Student: This site on the toxin YoeB, from Candidatus Collierbacteria, mixes greasy side chains with charged ones. How can a nanobody cover the first kind without stranding the second away from water?

The target is MFTILPIDPEVIDQAKKHNLSKKFQKCCDLIVTNIVHPSLNVELMKPKQLEIYSFRIDRKYRALFLYQDNKQAIEIVAITVHYH

The starting binder is QVQLVESGGGLVQAGGSLRLSCAASGRTSGVLFMGWFRQAPGKEREFVAAILVKRGRRYYADSVKGRFTISRDNAKNTVYLQMNSLKPEDTAVYYCAAFHLPYGGNDDPEFDNYWGQGTQVTVSS

The two are predicted to dock like this:
């Protein structure tokens, strides 16, 4: 079980701008209880040394995040426009 | 396209200090991280430090923690690496890197990366 650190307002604005607010919130609720859920498709980004991960919001968008507090918390840092 | 220009390398005695600079230009708005990697002869390029551009969060390799400090000047799109207490093992070509949010159509989970030309740092014993 993970805590999500307070989300930067800019990330919230990105989700809202792309009409992702409900999907993003659903993903956040899911990641807190089951980070290995297949729909999240959590991946380690390259280069691996940065230890930056992503989870899937939908076919087009992913959120980028870092583990914090000895892997007990997640810091979401950006939403990426992914598919084209 | 992001262009990166490093400066500040040179020869220094062990225990000394250097400050590297990296100026970014071009399409920098999508750059999420900037940082430094280094490569000694015959070795793989290794991570040194990175900074999350918008929030300023900083990351360091264990080998440099407490000795190196990364910082950023937002007005100039420039990152700096302050290197203190230098050791001969810090001798390498130091490369500035920028990690741009990936453009679409890529199946692999990777950033679009841009690299500078490198600047030599030599630490004599």
């Amino acid at each position: 079980m993970f805590t999500i650190l307070p989300i930067d307002p800019e990330v919230i604005d990105q989700a809202k701008k792309h009409n992702l607010s409900k999907k993003f919130q659903k993903c956040c609720d899911l990641i807190v209880t089951n980070i290995v859920h297949p729909s999240l498709n959590v991946e380690l980004m390259k280069p691996k040394q940065l230890e930056i991960y992503s989870f899937r919001i939908d076919r087009k968008y992913r959120a980028l995040f870092l583990y914090q507090d000895n892997k007990q918390a997640i810091e979401i840092v950006a939403i990426t426009v992914h598919y084209h | 396209q992001v262009q990166l220009v490093e400066s500040g390398g040179g020869l220094v005695q062990a225990g000394g200090s250097l400050r590297l600079s990296c100026a970014a230009s071009g399409r920098t708005s999508g750059v999420l991280f900037m940082g430094w990697f280094r490569q000694a002869p015959g070795k793989e390029r290794e991570f040194v430090a990175a900074i999350l551009v918008k929030r300023g969060r900083r990351y360091y390799a264990d080998s440099v923690k407490g000795r190196f400090t990364i910082s950023r000047d937002n007005a100039k799109n420039t990152v700096y690496l302050q290197m203190n207490s230098l050791k001969p093992e810090d001798t390498a070509v130091y490369y500035c890197a920028a990690f741009h949010l990936p453009y679409g159509g890529n199946d692999d989970p990777e950033f679009d990366n841009y690299w500078g030309q490198g600047t030599q740092v030599t630490v004599s014993s």

Tutor: We can compare variants, numbering each chain sequentially rather than by an antibody scheme. All structures and binding effects here are model predictions, and experiments might disagree.

Student: What does changing the binder's proline 109 to leucine, in CDR3, do?

Tutor: It is predicted to leave the complex about as stable. Leucine keeps proline's contacts with target Glu43 and Met45 and its backbone hydrogen bond to Lys46. It also reaches Arg62, to no evident benefit, so proline stays.

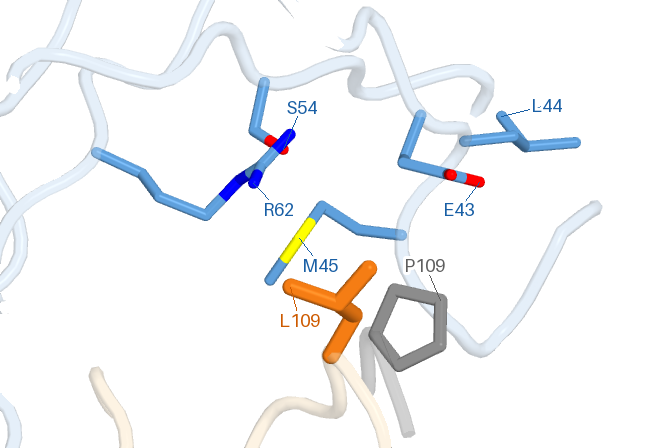
Proline 109 to leucine near target Glu43, Met45 and Arg62, with the old side chain gray, the new orange and target residues blue. Only one of the repeated predictions is pictured each time, with dashes for its possible hydrogen bonds; some don't hold up in repeat predictions, and the text doesn't count them.

Student: And phenylalanine 111 to isoleucine, in the same loop?

Tutor: That is predicted to destabilize the complex. The ring lies against target Met45, Ile52 and Leu64, whereas isoleucine only grazes Met45 and Leu64, and binder Pro109 loses its backbone bond to target Lys46. The shorter, branched side chain probably cannot fill this hydrophobic patch.

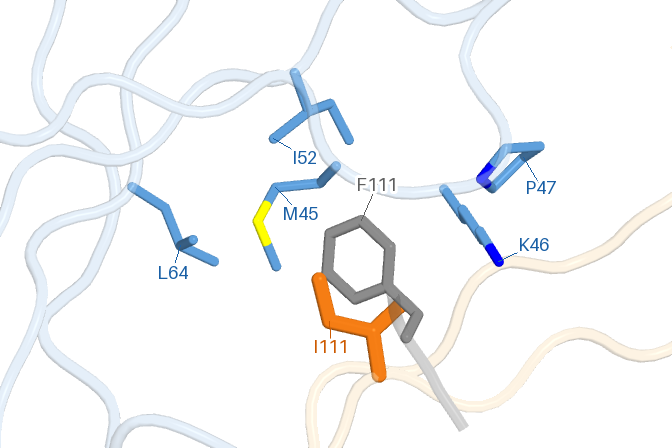
Phenylalanine 111 to isoleucine, with target Met45, Ile52 and Leu64.

Student: What about tyrosine 59 to asparagine, in CDR2?

Tutor: This mutation is predicted to stabilize the complex, and the variant becomes the current lead. Tyrosine rests on target Leu66, while asparagine sits lightly beside Gln49, Leu50 and Glu51. Binder Phe111 also gains contact with target Leu50, so a smaller polar residue may let the surfaces settle together.

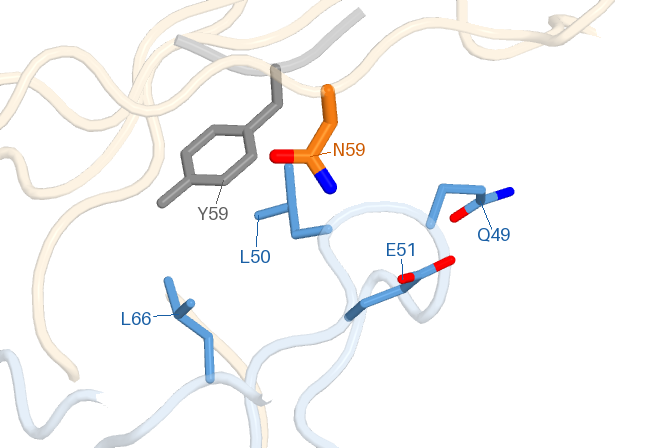
Tyrosine 59 to asparagine, with target Gln49, Leu50, Glu51 and Leu66.

Student: And leucine 52 to serine, also in CDR2?

Tutor: Serine is predicted to stabilize the complex and is carried into the current lead. Leucine only brushes target Leu66 and Val77, and serine just Leu66. The gain may arise nearby: binder Phe33, Lys54 and Arg55 pick up target Leu66, Asp8 and Leu5, respectively, although binder Phe111 loses its contact with target Leu50 and its backbone bond to Lys46.

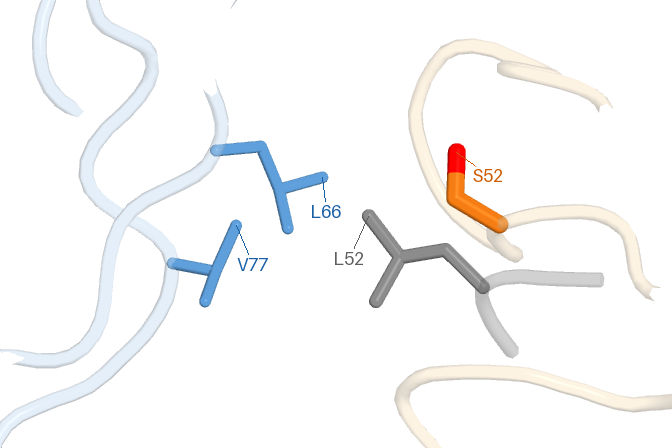
Leucine 52 to serine, with target Leu66 and Val77.

Student: How does lysine 54 to asparagine fare?

Tutor: Predicted stability hardly moves, and lysine stays. Salt bridges to target Asp8 and Glu10 give way to a hydrogen bond with Asp8. Perhaps water competes well for these charges, making the bridges worth little.

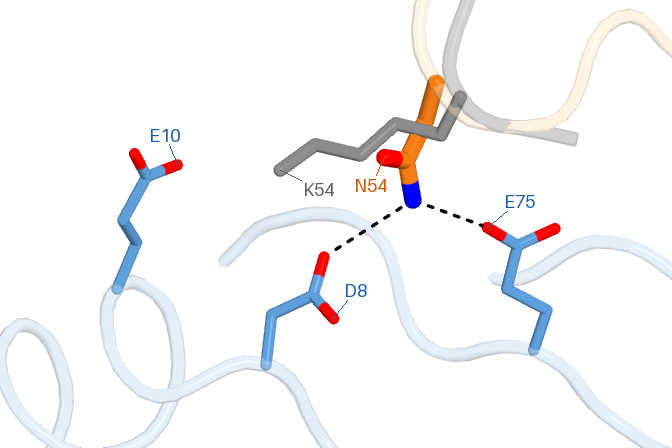
Lysine 54 to asparagine, with target Asp8 and Glu10.

Student: What happens with aspartate 107 to phenylalanine, in CDR3?

Tutor: No real change in stability is predicted, so it is not kept. Aspartate skims target His84, while the ring settles on Met45 and Thr80. Binder Asp108 loses its salt bridge to target Lys46, which may cancel the added packing.

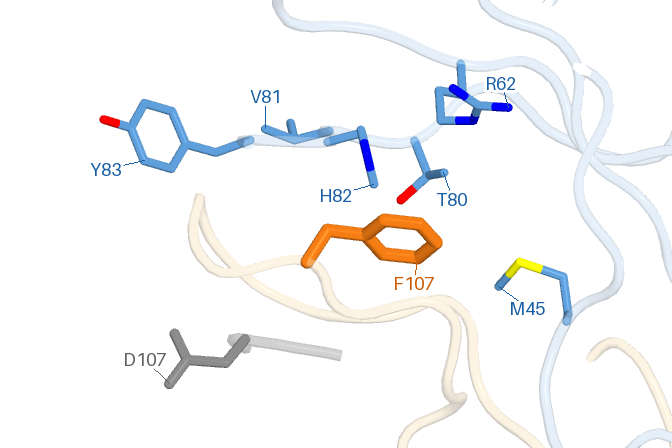
Aspartate 107 to phenylalanine near target Met45 and Thr80, with the old binder overlaid on the new pose.

Student: Suppose we pair phenylalanine 33 to tyrosine, in CDR1, with arginine 57 to valine, in CDR2?

Tutor: Together they are predicted to destabilize the complex greatly. Tyrosine keeps target Leu50 and Ile52 but loses Leu66. Arginine hydrogen-bonds to the backbone of target Leu50, Glu51 and Tyr67, while valine makes no lasting contact. That loss looks the likelier cause, but the pair cannot separate the two.

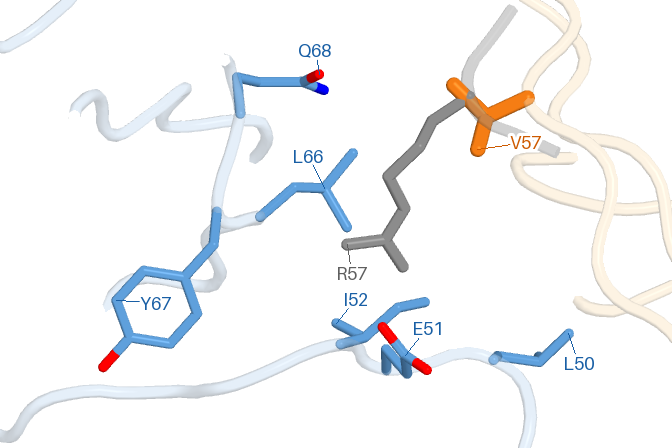
Arginine 57 to valine, with target Leu50, Glu51, Leu66 and Tyr67.

Student: And arginine 57 to tyrosine alone?

Tutor: It too is predicted to destabilize the complex severely. The ring lies against target Gln68 and Glu75 but replaces none of the backbone bonds. Bulk apparently cannot substitute for arginine's several hydrogen-bond donors.

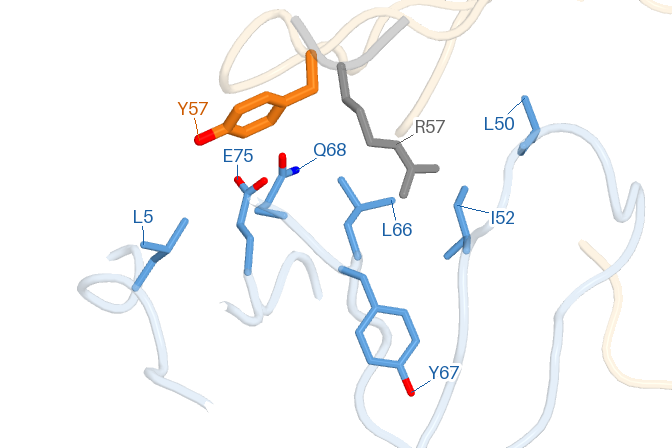
Arginine 57 to tyrosine, with target Leu50, Tyr67, Gln68 and Glu75.

Student: What of phenylalanine 33 to isoleucine with arginine 55 to asparagine?

Tutor: The pair is predicted to destabilize the complex sharply. Isoleucine holds target Leu50 and Ile52 but misses Leu66. Asparagine trades the salt bridge to target Glu75 for a hydrogen bond and no longer reaches Leu5. Either mutation could be responsible.

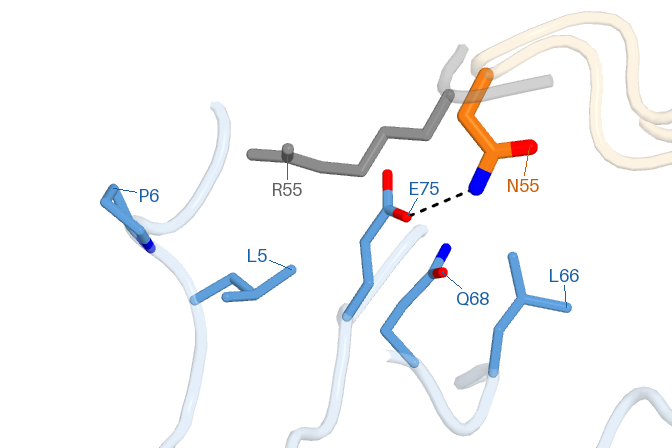
Arginine 55 to asparagine, with target Leu5 and Glu75.

Student: And asparagine 59 to glycine?

Tutor: Glycine is predicted to destabilize the complex greatly. The hydrogen bond to the backbone of target Gln49 disappears, and binder Phe33 comes off target Leu66. Since asparagine also outperforms tyrosine, a compact hydrogen-bonding side chain seems to matter more than smallness alone.

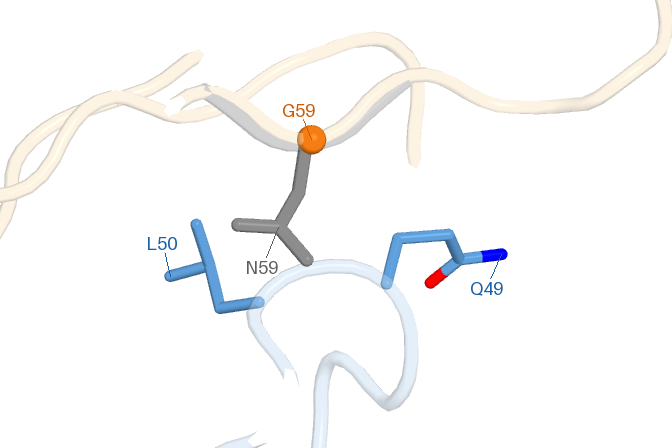
Asparagine 59 to glycine near target Gln49 and Leu50, with the old binder overlaid on the new pose.

Student: Does proline 109 to leucine behave differently in the current lead?

Tutor: Again the predicted stability is about the same, and proline stays. Here proline touches target Met45 and His82, and leucine only Met45. The position seems tolerant.

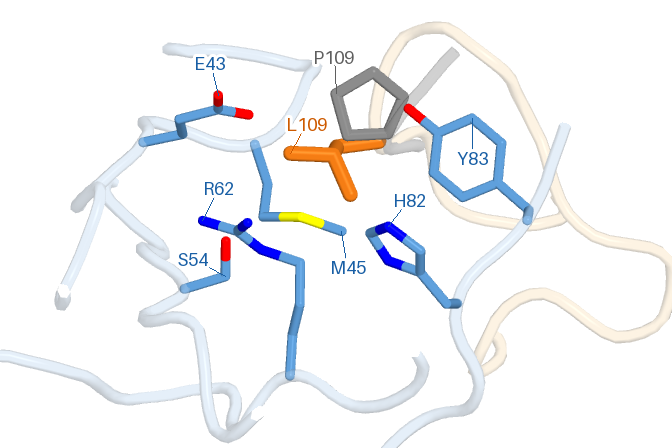
Proline 109 to leucine, with target Met45 and His82.

Student: What about proline 102 to alanine, in CDR3?

Tutor: The complex is predicted to be about as stable, so the current lead stands. A faint contact with target Thr80 goes and the binder shifts. Its Asp107 gains a salt bridge to target Lys17 as its Asp108 loses one to Lys46, possibly an even trade.

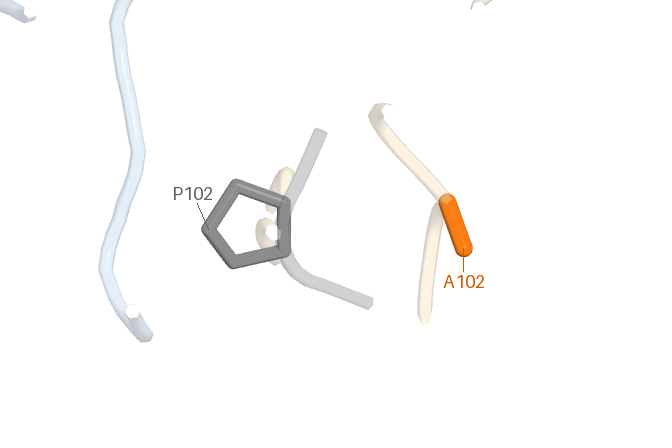
Proline 102 to alanine, with the old binder overlaid on the new pose and no target residue near enough to draw.

Student: And arginine 55 to lysine?

Tutor: It is predicted to destabilize the complex markedly, despite keeping the charge. Lysine still touches target Glu75 but loses the salt bridge and the contact with Leu5. Arginine's longer reach and broad guanidinium group probably matter.

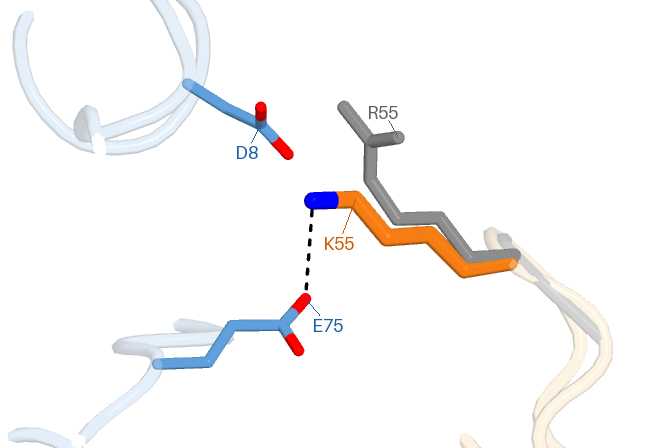
Arginine 55 to lysine near target Asp8 and Glu75, with the old binder overlaid on the new pose.

Student: How about asparagine 106 to proline with proline 109 to aspartate, both in CDR3?

Tutor: Their predicted effect is roughly neutral, and neither is kept. Position 106 goes from grazing target Tyr83 and His84 to grazing only Tyr83, while position 109 keeps His82 but drops Met45. Binder Asp108 loses its bridge to target Lys46, at little apparent cost.

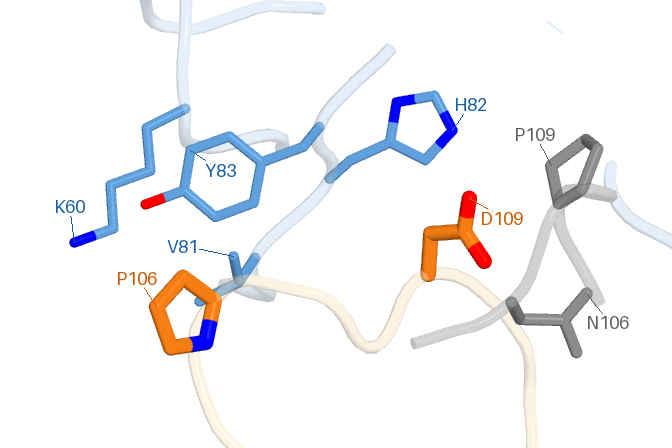
Asparagine 106 to proline and proline 109 to aspartate near target His82 and Tyr83, with the old binder overlaid on the new pose.

Student: And phenylalanine 33 to tyrosine with asparagine 113 to tyrosine, in CDR3?

Tutor: This pair is predicted to stabilize the complex, and both enter the current lead. Binder Tyr33 keeps target Leu50 and Ile52 but gives up Leu66. Binder Tyr113 brushes target Lys46 and Pro47, where asparagine has no steady contact. The binder's framework Phe47 gains target Pro47 and Leu50, suggesting a closer fit there, though neither mutation can be credited alone.

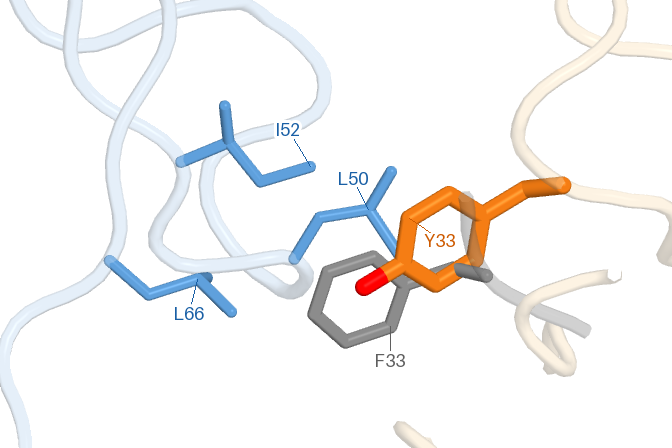
Phenylalanine 33 to tyrosine, with target Leu50, Ile52 and Leu66.

Student: What does arginine 57 to lysine do?

Tutor: Lysine is predicted to destabilize the complex. It retains target Leu66 but loses the hydrogen bond to Leu50's backbone and the salt bridge to Glu51. A single amine apparently cannot serve both partners as guanidinium does.

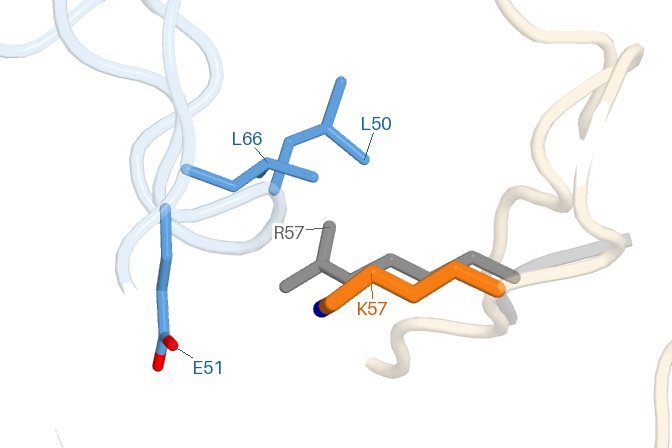
Arginine 57 to lysine, with target Leu50, Glu51 and Leu66.

Student: And aspartate 107 to serine?

Tutor: Stability is predicted to stay much the same, so aspartate remains. Both only skim target His84, and serine also grazes Tyr83. Binder Gly105 loses a backbone bond to target Tyr83 without evident penalty. As with phenylalanine, the side chain here seems to matter little.

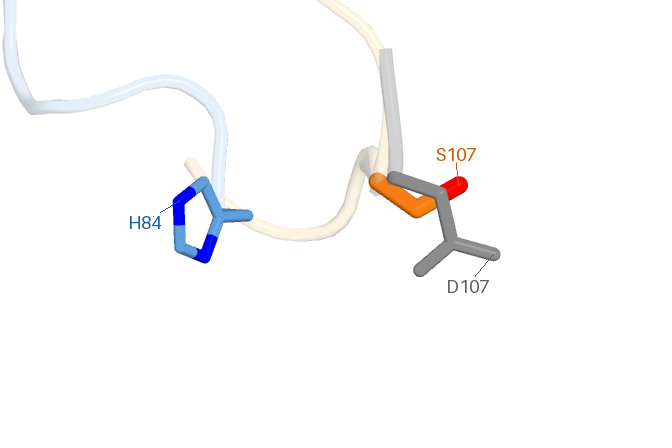
Aspartate 107 to serine, with target His84.

Student: What if we reverse an earlier mutation, changing serine 52 to leucine?

Tutor: Little change in stability is predicted, and serine stays. It has no steady contact here, while leucine lightly meets target Leu66 and Val77. Serine's earlier advantage may depend on the surrounding residues, but the contacts do not settle why.

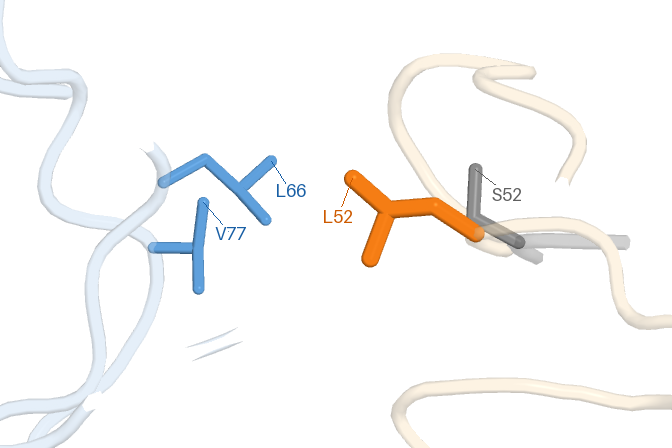
Serine 52 to leucine, with target Leu66 and Val77.

Student: Which design comes out best overall?

Tutor: The current lead, carrying Tyr33, Ser52, Asn59 and Tyr113. It is predicted to form a far more stable complex than the starting binder, with a confidently modelled interface.

Its sequence is QVQLVESGGGLVQAGGSLRLSCAASGRTSGVLYMGWFRQAPGKEREFVAAISVKRGRRNYADSVKGRFTISRDNAKNTVYLQMNSLKPEDTAVYYCAAFHLPYGGNDDPEFDYYWGQGTQVTVSS

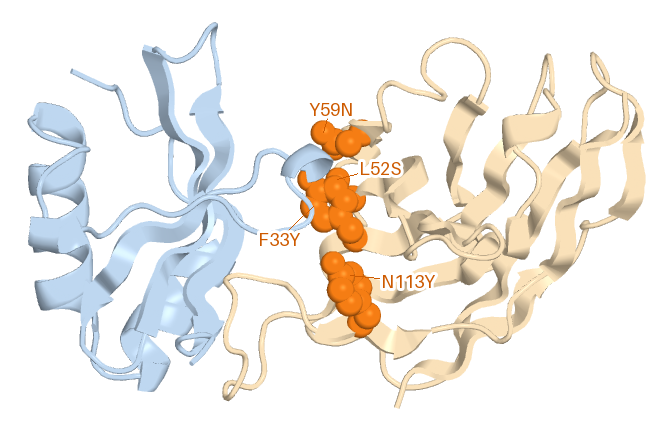
The final complex, with the target pale blue, the binder pale orange and the mutated side chains as orange spheres.

Student: So what does this target want from a binder?

Tutor: The predictions favor hydrophobic cover for target Pro47, Leu50, Ile52 and Leu64, supplied by the binder's aromatic Tyr33, Phe47, Phe99 and Phe111, though only at 111 is a ring's value tested alone. Beside that patch, they favor arginine at binder 55 for target Glu75, arginine at 57 for target Glu51 and the neighboring backbone, and a compact asparagine at 59 for the backbone of target Gln49.

Binder positions 54, 102, 107 and 109 tolerate the replacements tried, and extra contacts at 107 or 109 bring no predicted gain. The changes to avoid are replacing the ring at 111 with isoleucine, putting glycine or tyrosine at 59, and giving up either arginine, even for lysine.